Designing a minibinder against a Clostridium DUF2383 domain-containing protein

The target was a DUF2383 domain-containing protein from Clostridium, possibly a single domain of it.

Target sequence: MAYTIIDIINNLIDIEKKGFSIFREISNNCEDLRISIVSKTIANQERKYTQYYENLKKDIDVLDKEDIDFSIYDRISSRMQQFKISITMPVVTDIKKLINFARELSKENLALLIYIQGQLIRKETDTNMLAYNIMGKIIEEQEKYSKSLKALYK

Starting binder sequence: DDDLLLALRFFFFDDDDDYNFFDSNKDYAALFKRIIDALRDSDNPKAKSFLSFAEGLFDENQDDPDDEDAGDRIFFQIIMRFVLFIDELDQ

Modelled complex:
């Protein structure tokens, strides 16, 4: 059985769930009400992206999906796993450190998404592939979140 | 201010499942009105700046009826900025 864009999205869901778990843990265990509310708000945004990906899979499931070359998928999967492993519980002492953690995680996630889209191209006509276009949509959605985090101060 | 922070926390933690944070049963308009009313009579210049920002953000995002996520983005920004504002006041 060959790999498709669905396999990539499943890994992205796992990454979002790890982010959700971390921010939920911070929210539930922090006595500072302000940190707790901020972390819960971020955790719910991570949950929204999990739901976005689940809905996207349903929309794609009924379509003809191109096979992804095994060597290309292996590189993509390895990079996704490396990022997922790198997501660890931060030391949070104030709201700005918490928001900066979320900002850095969002930047790394966006860099991963751009890397994935780039790996799917072997020639210019590959920009018409379903997988390339789906990654473009995902990147647009994640850019909105990254911009919203950047806009919170300064 | 602590009363508003507690109201925000109860609003977010009233659901055991966490998957229902932005469902249609949340009354974000009532929460927004509570924040605005609490700050409207303040003489603090930072409170007036926040009010102007919040009202502008809400109006700006009502222009696109096809953007189903606009309300979620508005409330994300309002909640995050309100908590940052309260944090500044505690300095």
């Amino acid at each position: 059985m060959a790999y498709t864009i669905i396999d990539i999205i499943n890994n992205l869901i796992d990454i979002e769930k790890k982010g959700f778990s971390i921010f939920r843990e911070i929210s539930n265990n922090c006595e500072d009400l302000r940190i707790s509310i901020v972390s819960k708000t971020i955790a719910n945004q991570e949950r929204k992206y999990t739901q976005y990906y689940e809905n996207l899979k349903k929309d794609i499931d009924v379509l003809d999906k191109e096979d992804i070359d095994f060597s290309i998928y292996d590189r993509i999967s390895s990079r996704m796993q490396q990022f997922k492993i790198s997501i660890t519980m931060p030391v949070v002492t104030d709201i700005k450190k918490l928001i900066n953690f979320a900002r850095e995680l969002s930047k790394e996630n966006l860099a991963l998404l751009i890397y994935i889209q780039g790996q799917l191209i072997r020639k210019e006509t590959d920009t018409n592939m379903l997988a390339y276009n789906i990654m473009g949509k995902i990147i647009e959605e994640q850019e909105k979140y990254s911009k919203s985090l950047k806009a919170l101060y300064k | 201010d602590d009363d508003l922070l507690l109201a925000l926390r109860f609003f977010f933690f009233d659901d055991d499942d966490d998957y229902n944070f932005f469902d249609s049963n949340k009354d974000y308009a009532a929460l927004f009105k509570r924040i605005i009313d609490a700050l409207r009579d303040s003489d603090n210049p930072k409170a007036k700046s926040f009010l102007s920002f919040a009202e502008g953000l809400f109006d700006e995002n009502q222009d696109d009826p096809d953007d189903e996520d606009a309300g979620d983005r508005i409330f994300f920004q309002i909640i995050m900025r309100f908590v940052l504002f309260i944090d500044e006041l505690d300095q």

All structures and binding effects described here were computed and still await experimental testing.

The first candidate combined D17N and D18V in binder helix 1 with D90E in helix 4. D17 had no stable contact, D18 formed salt bridges with target R24 and K40, and D90 formed one with target R34. The result was a predicted loss. The binder could not be placed reliably, perhaps partly because valine cannot pair with positive charges.

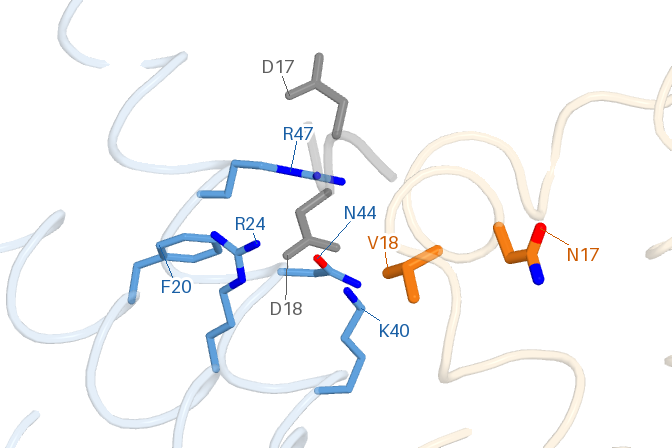
D18V and D17N overlaid on the earlier pose near target R24 and K40, with old side chains gray, new ones orange and target residues blue. Only one of the repeated predictions is pictured each time, with dashes for its possible hydrogen bonds; the text follows the consensus of the predictions, so the two can differ.

Next, the starting design received R9K, F13Y, F22R and R81Y. R9 had rested against target L33 and I37, F13 against K40 and loop residue F22 against N44, while R81 touched target L152 and hydrogen-bonded to the backbone of A151. The modelled interaction got weaker. With the pose uncertain and four contact residues altered, the cause could not be traced.

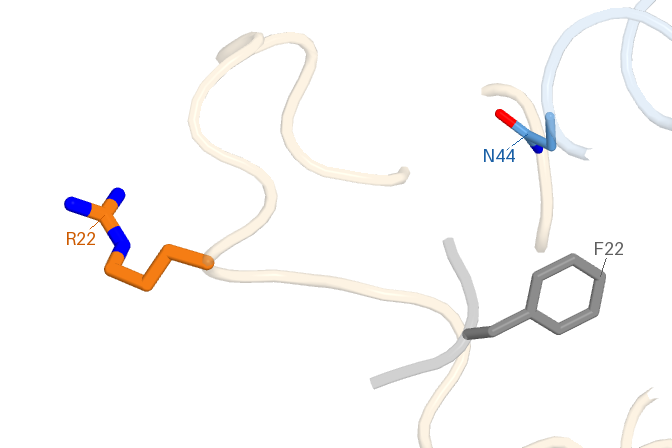
F22R overlaid on the earlier pose beside target N44.

The third candidate made F12L, R81H and L84V. F12 only grazed target I37, R81 met target A151 and L152, and L84 lay among target I95, I99, L152 and Y153. This gave a predicted gain and became the best design so far. L12 settled against target I37, H81 kept L152, and V84 kept L152 and Y153. Binder D87 gained a hydrogen bond to target Y153, which E88 also reached. The smaller side chains may have let helix 4 sit better against the target's C-terminus, despite some lost contacts.

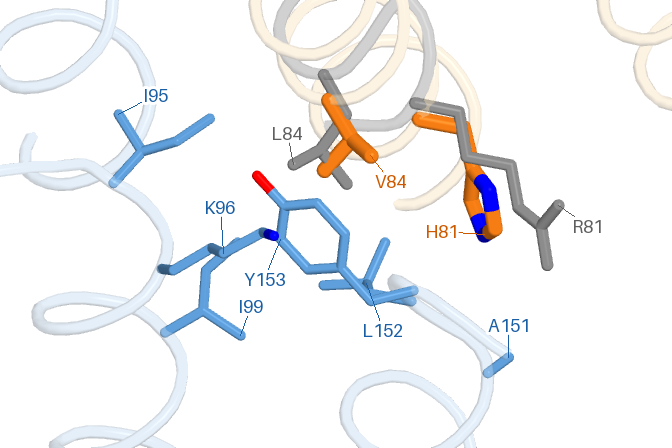
L84V and R81H with target I95, I99, A151, L152 and Y153.

On that background came R9G, F76M and the reversion V84L. R9 had contacted target L33 and I37, F76 lay across target T41, Q45, Y145 and S148, and V84 touched target L152 and Y153. A large predicted loss followed, and no dependable pose emerged. Methionine lacks the broad face of an aromatic ring, and glycine can destabilize a helix; either may have contributed.

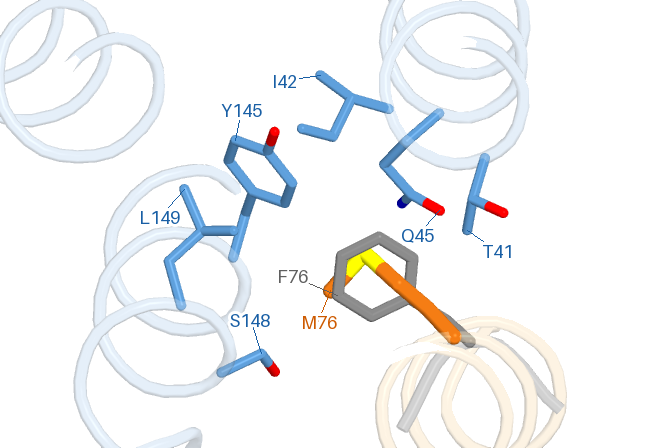
F76M with target T41, Q45, Y145 and S148.

Another candidate carried L8D, R9E, F13S and M80V. In helix 1, L8 and R9 covered target I37, R9 also met L33, and F13 touched S27 and K40. M80 reached target V38, T41, I42 and L152. The modelled interaction became much weaker, leaving the binder's placement unclear. Acids beside a hydrophobic patch and a shorter side chain at position 80 were both plausible causes.

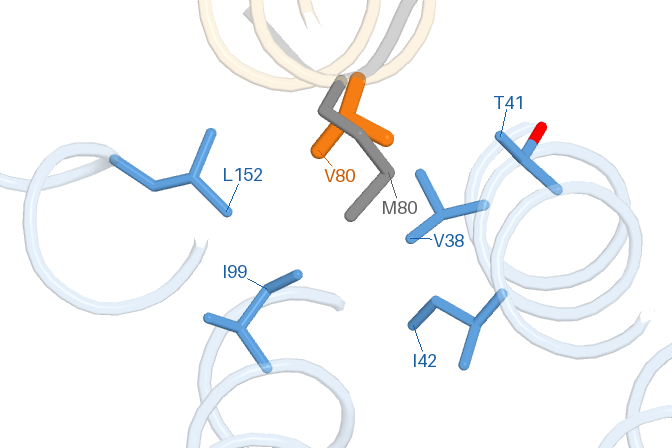
M80V with target V38, T41, I42, I99 and L152.

L5R and L8W replaced two helix 1 leucines that both leaned on target I37. The pair was predicted to be harmful. No trustworthy pose was found, although a charge and a bulky ring might both fit poorly where leucines had met an isoleucine.

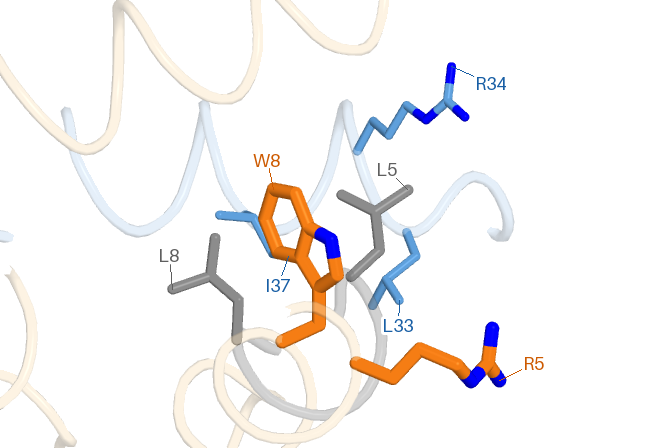
L8W and L5R near target L33, R34 and I37.

D16Y, Q77L and M80L were tried together. D16 had no lasting contact, Q77 brushed target S148, and M80 spanned target V38, T41, I42 and L152. The outcome was a predicted loss. Y16 found no partner and L77 rested on target S148, but L80 no longer reached I42, and binder V83 lost target I37. Branched leucine probably could not follow methionine's path into this hydrophobic site.

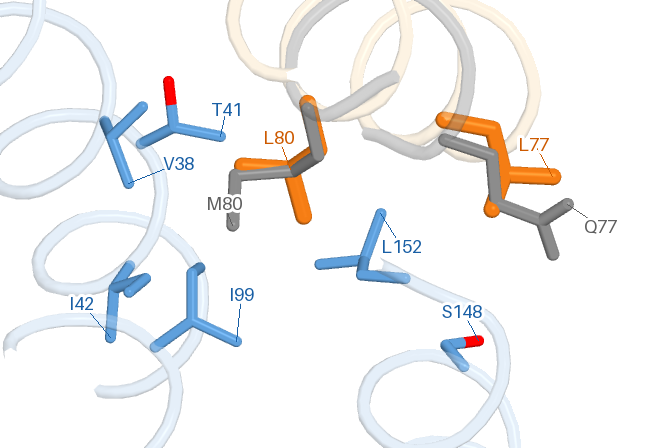
M80L and Q77L with target V38, T41, I42, S148 and L152.

The eighth candidate contained L8I, R40K and Q77N. L8 sat on target I37, binder R40 in helix 2 made no steady contact, and Q77 lightly touched target S148. The modelled interaction got stronger, and all three were carried forward. I8 kept target I37, position 40 remained uninvolved, and N77 hydrogen-bonded to target S148, while binder F76 added target I42. The shorter amide may have suited the serine hydroxyl, though it was not tested alone.

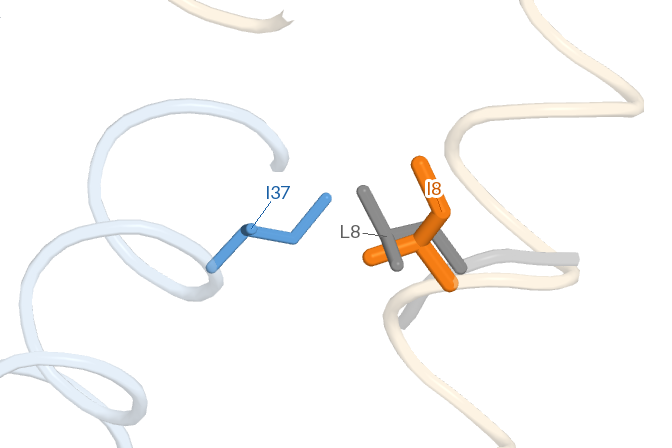
L8I beside target I37.

Then came L5E, I86V and E88A. L5 had covered target L33 and I37, while in helix 4, I86 touched target R34 and E88 touched Y153. These were predicted to be very harmful. V86 retained its contact, but E5 only skimmed target L33 and R34, A88 lost Y153, and binder L6 and R9 left L33. Reduced coverage of hydrophobic surface in both regions was a likely reason.

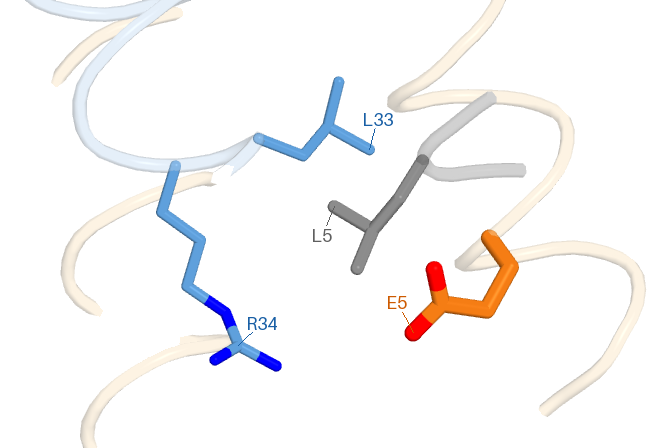
L5E near target L33 and R34, with the old binder overlaid on the new pose.

The next substitutions were L5M, F10N, D15L and D90S. L5 contacted target L33 and I37, F10 had no regular partner, and D15 and D90 formed salt bridges with target K40 and R34, respectively. A predicted gain made this the best design so far. The pose shifted: L15 took up target I37, and binder L12, F13 and D16 moved onto L33 as L6, I8 and R9 lost their contacts. M5, N10 and S90 made no stable contact. Covering the hydrophobic patch with a later stretch of helix 1 may have outweighed the two lost salt bridges.

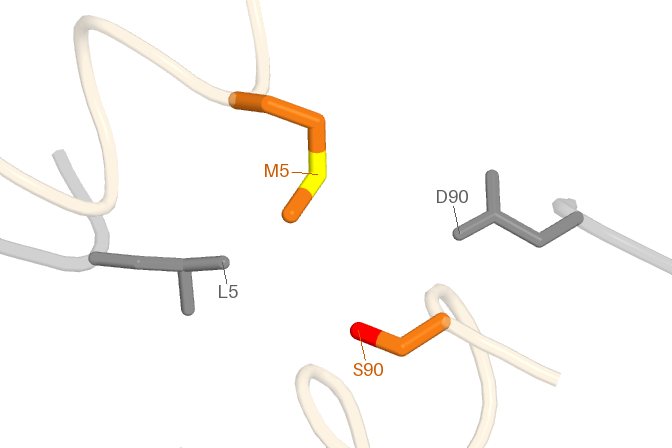
L5M and D90S, with the old binder overlaid on the new pose and no target residue close enough to draw.

F76Y, N77E, M80N and V83A all fell in helix 4. F76 had touched target T41, I42, Q45, Y145, S148 and L149, and N77 hydrogen-bonded to S148. M80 reached target V38, T41, I42, I99 and L152, and V83 met R34, V38 and I95. The predicted loss was large. The model offered no reliable pose, plausibly because the main hydrophobic face had become more polar and less well filled.

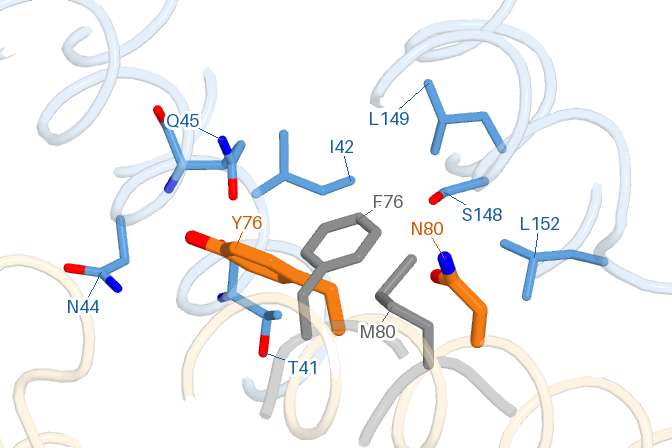
F76Y and M80N overlaid on the earlier pose near target T41, I42, S148, L149 and L152.

A further candidate joined Y19E, M80L and V84S. Y19 grazed target R24, M80 filled the site between target V38, T41, I42, I99 and L152, and V84 lay against L152 and Y153. The modelled interaction weakened sharply. E19 formed salt bridges with target R24 and K40, but L80 kept only V38 and L152, S84 lost its contacts, and binder D87 and E88 left Y153. The new charge pairs apparently could not compensate for the lost packing.

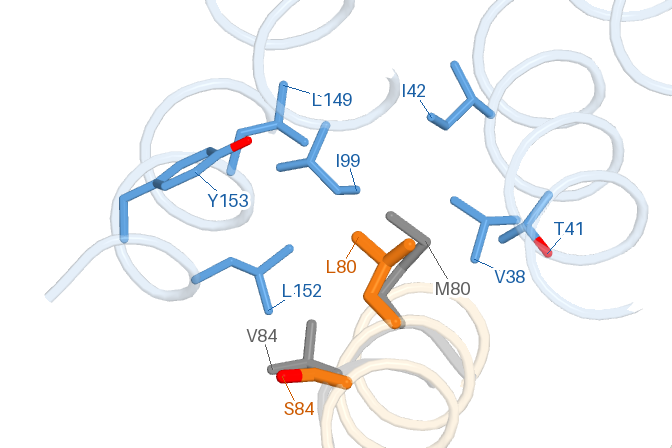
M80L and V84S with target V38, I42, I99, L152 and Y153.

L12V and E88F altered the binder's contacts with target L33 and I37, and with target Y153, respectively. Together they brought a predicted loss. The pose moved, V12 met target K40 and made a backbone hydrogen bond to N44, and F88 found no partner. Binder I8 and R9 returned to the hydrophobic patch as F13, L15 and D16 lost contacts there, suggesting that leucine at position 12 had helped hold the newer arrangement.

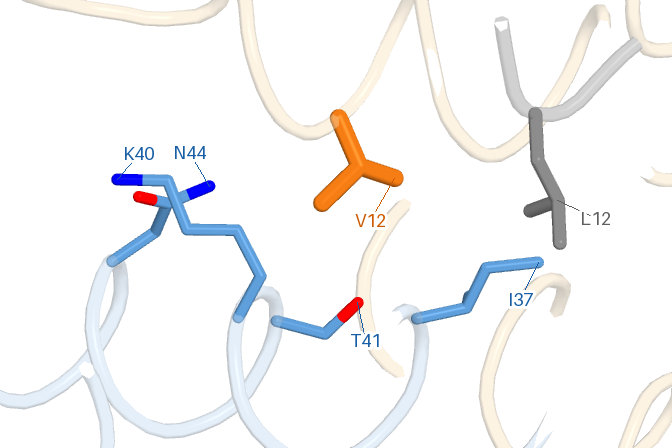
L12V near target I37, K40 and N44, with the old binder overlaid on the new pose.

Among D2R, F13N and S49K, only F13 had been a contact, against target L33. The set was predicted to be essentially harmless, with no clear benefit, and was not kept. R2 and K49 stayed out of the interface, N13 hardly reached target L33, and binder L12 lost L33 and I37. New hydrogen bonds from binder Y19 to target T41 may have offset this.

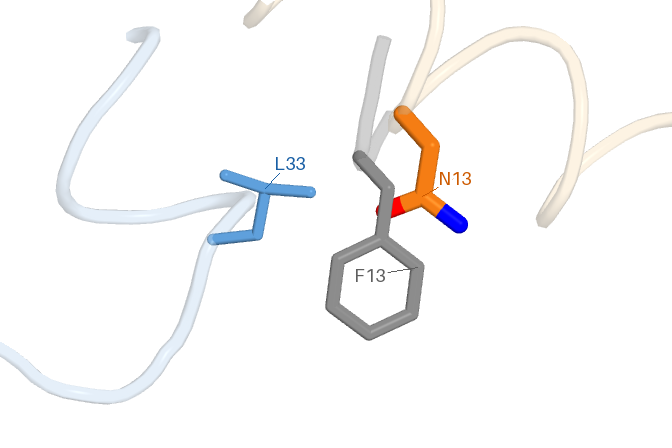
F13N beside target L33.

L6K and F13W changed a helix 1 residue without a steady contact and the ring on target L33. They were predicted to be helpful and were carried forward. K6 made no contact, W13 stayed on target L33, and binder Y19 hydrogen-bonded to target T41 while F22 lost its contacts. Since Y19 had done likewise in the previous candidate, the gain may have come from pairing those bonds with a large ring on L33, or from placing lysine at an exposed position.

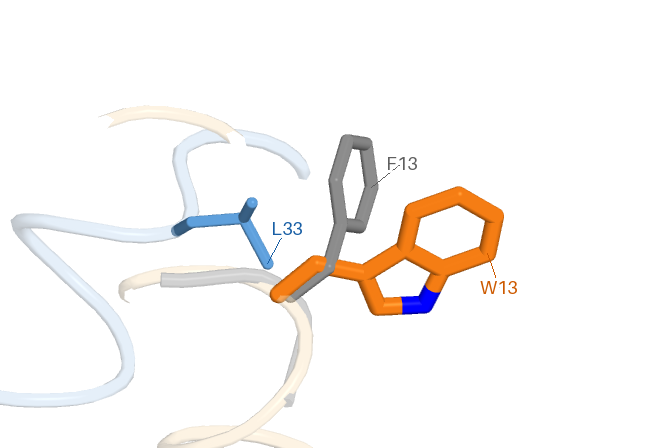
F13W beside target L33.

D16Q, D69E, F76Y and I79S followed. D16 had touched target L33 and I37, hydrogen-bonded to S36 and paired with K40, whereas D69 sat near the like charge of target E141. F76 covered target T41, Q45, Y145, S148 and L149, and I79 rested on T41. The modelled interaction got far weaker. E69 was clear of target E141 and Y76 hydrogen-bonded to S148, but Y76 lost Q45 and L149, Q16 kept only L33, and S79 scarcely met T41. Poorer packing and the loss of D16's polar contacts probably dominated.

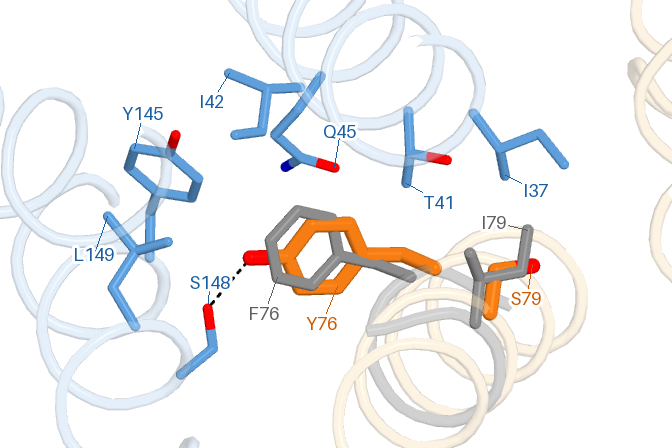
F76Y and I79S with target T41, Q45, Y145, S148 and L149.

Another candidate combined L12M, L15V, Y19H and F76Q. L12 and L15 shared target I37, L12 also touched L33, Y19 lay on K40 and hydrogen-bonded to T41, and F76 occupied its site around target Y145 and L149. This produced a large predicted loss. M12 and V15 stayed on target I37, but H19 disengaged, and Q76 kept only T41 while adding a hydrogen bond to N44. Losing both large aromatic contacts was the likeliest explanation.

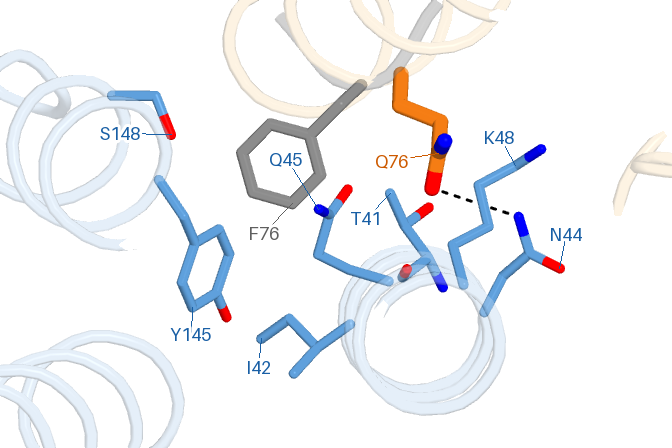
F76Q with target T41, N44, Q45, Y145 and S148.

The best design overall was the fifteenth candidate, with a confidently modelled interface and a large predicted gain over the start. It carried L5M, L6K, L8I, F10N, F12L, F13W, D15L, R40K, Q77N, R81H, L84V and D90S.

Final binder sequence: DDDLMKAIRNFLWDLDDDYNFFDSNKDYAALFKRIIDALKDSDNPKAKSFLSFAEGLFDENQDDPDDEDAGDRIFFNIIMHFVVFIDELSQ

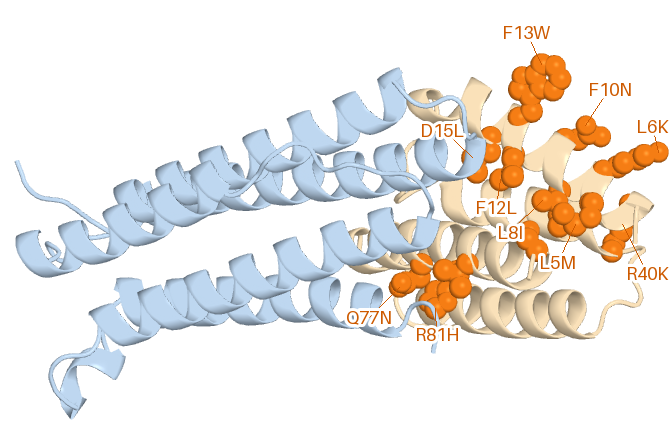
The final complex, with the target pale blue, the binder pale orange and side chains differing from the start shown as orange spheres.

Although no substitution was tested alone, the predictions favored a hydrophobic face on binder helix 4. It held phenylalanine at 76 against target T41, Y145 and L149, methionine at 80 reaching V38, I42, I99 and L152, and compact nonpolar residues at 79, 83 and 84. Around it, binder N77 hydrogen-bonded to target S148, D87 engaged target R34 and Y153, and E88 lay against Y153. On helix 1, they favored L12, W13 and L15 over target L33 and I37, with binder D16 meeting target S36 and K40, and Y19 meeting target T41. Every candidate that replaced F76, M80 or E88 showed a predicted loss, so the predictions argued against changing those residues, making the hydrophobic face more polar, or giving up its packing for extra salt bridges or hydrogen bonds.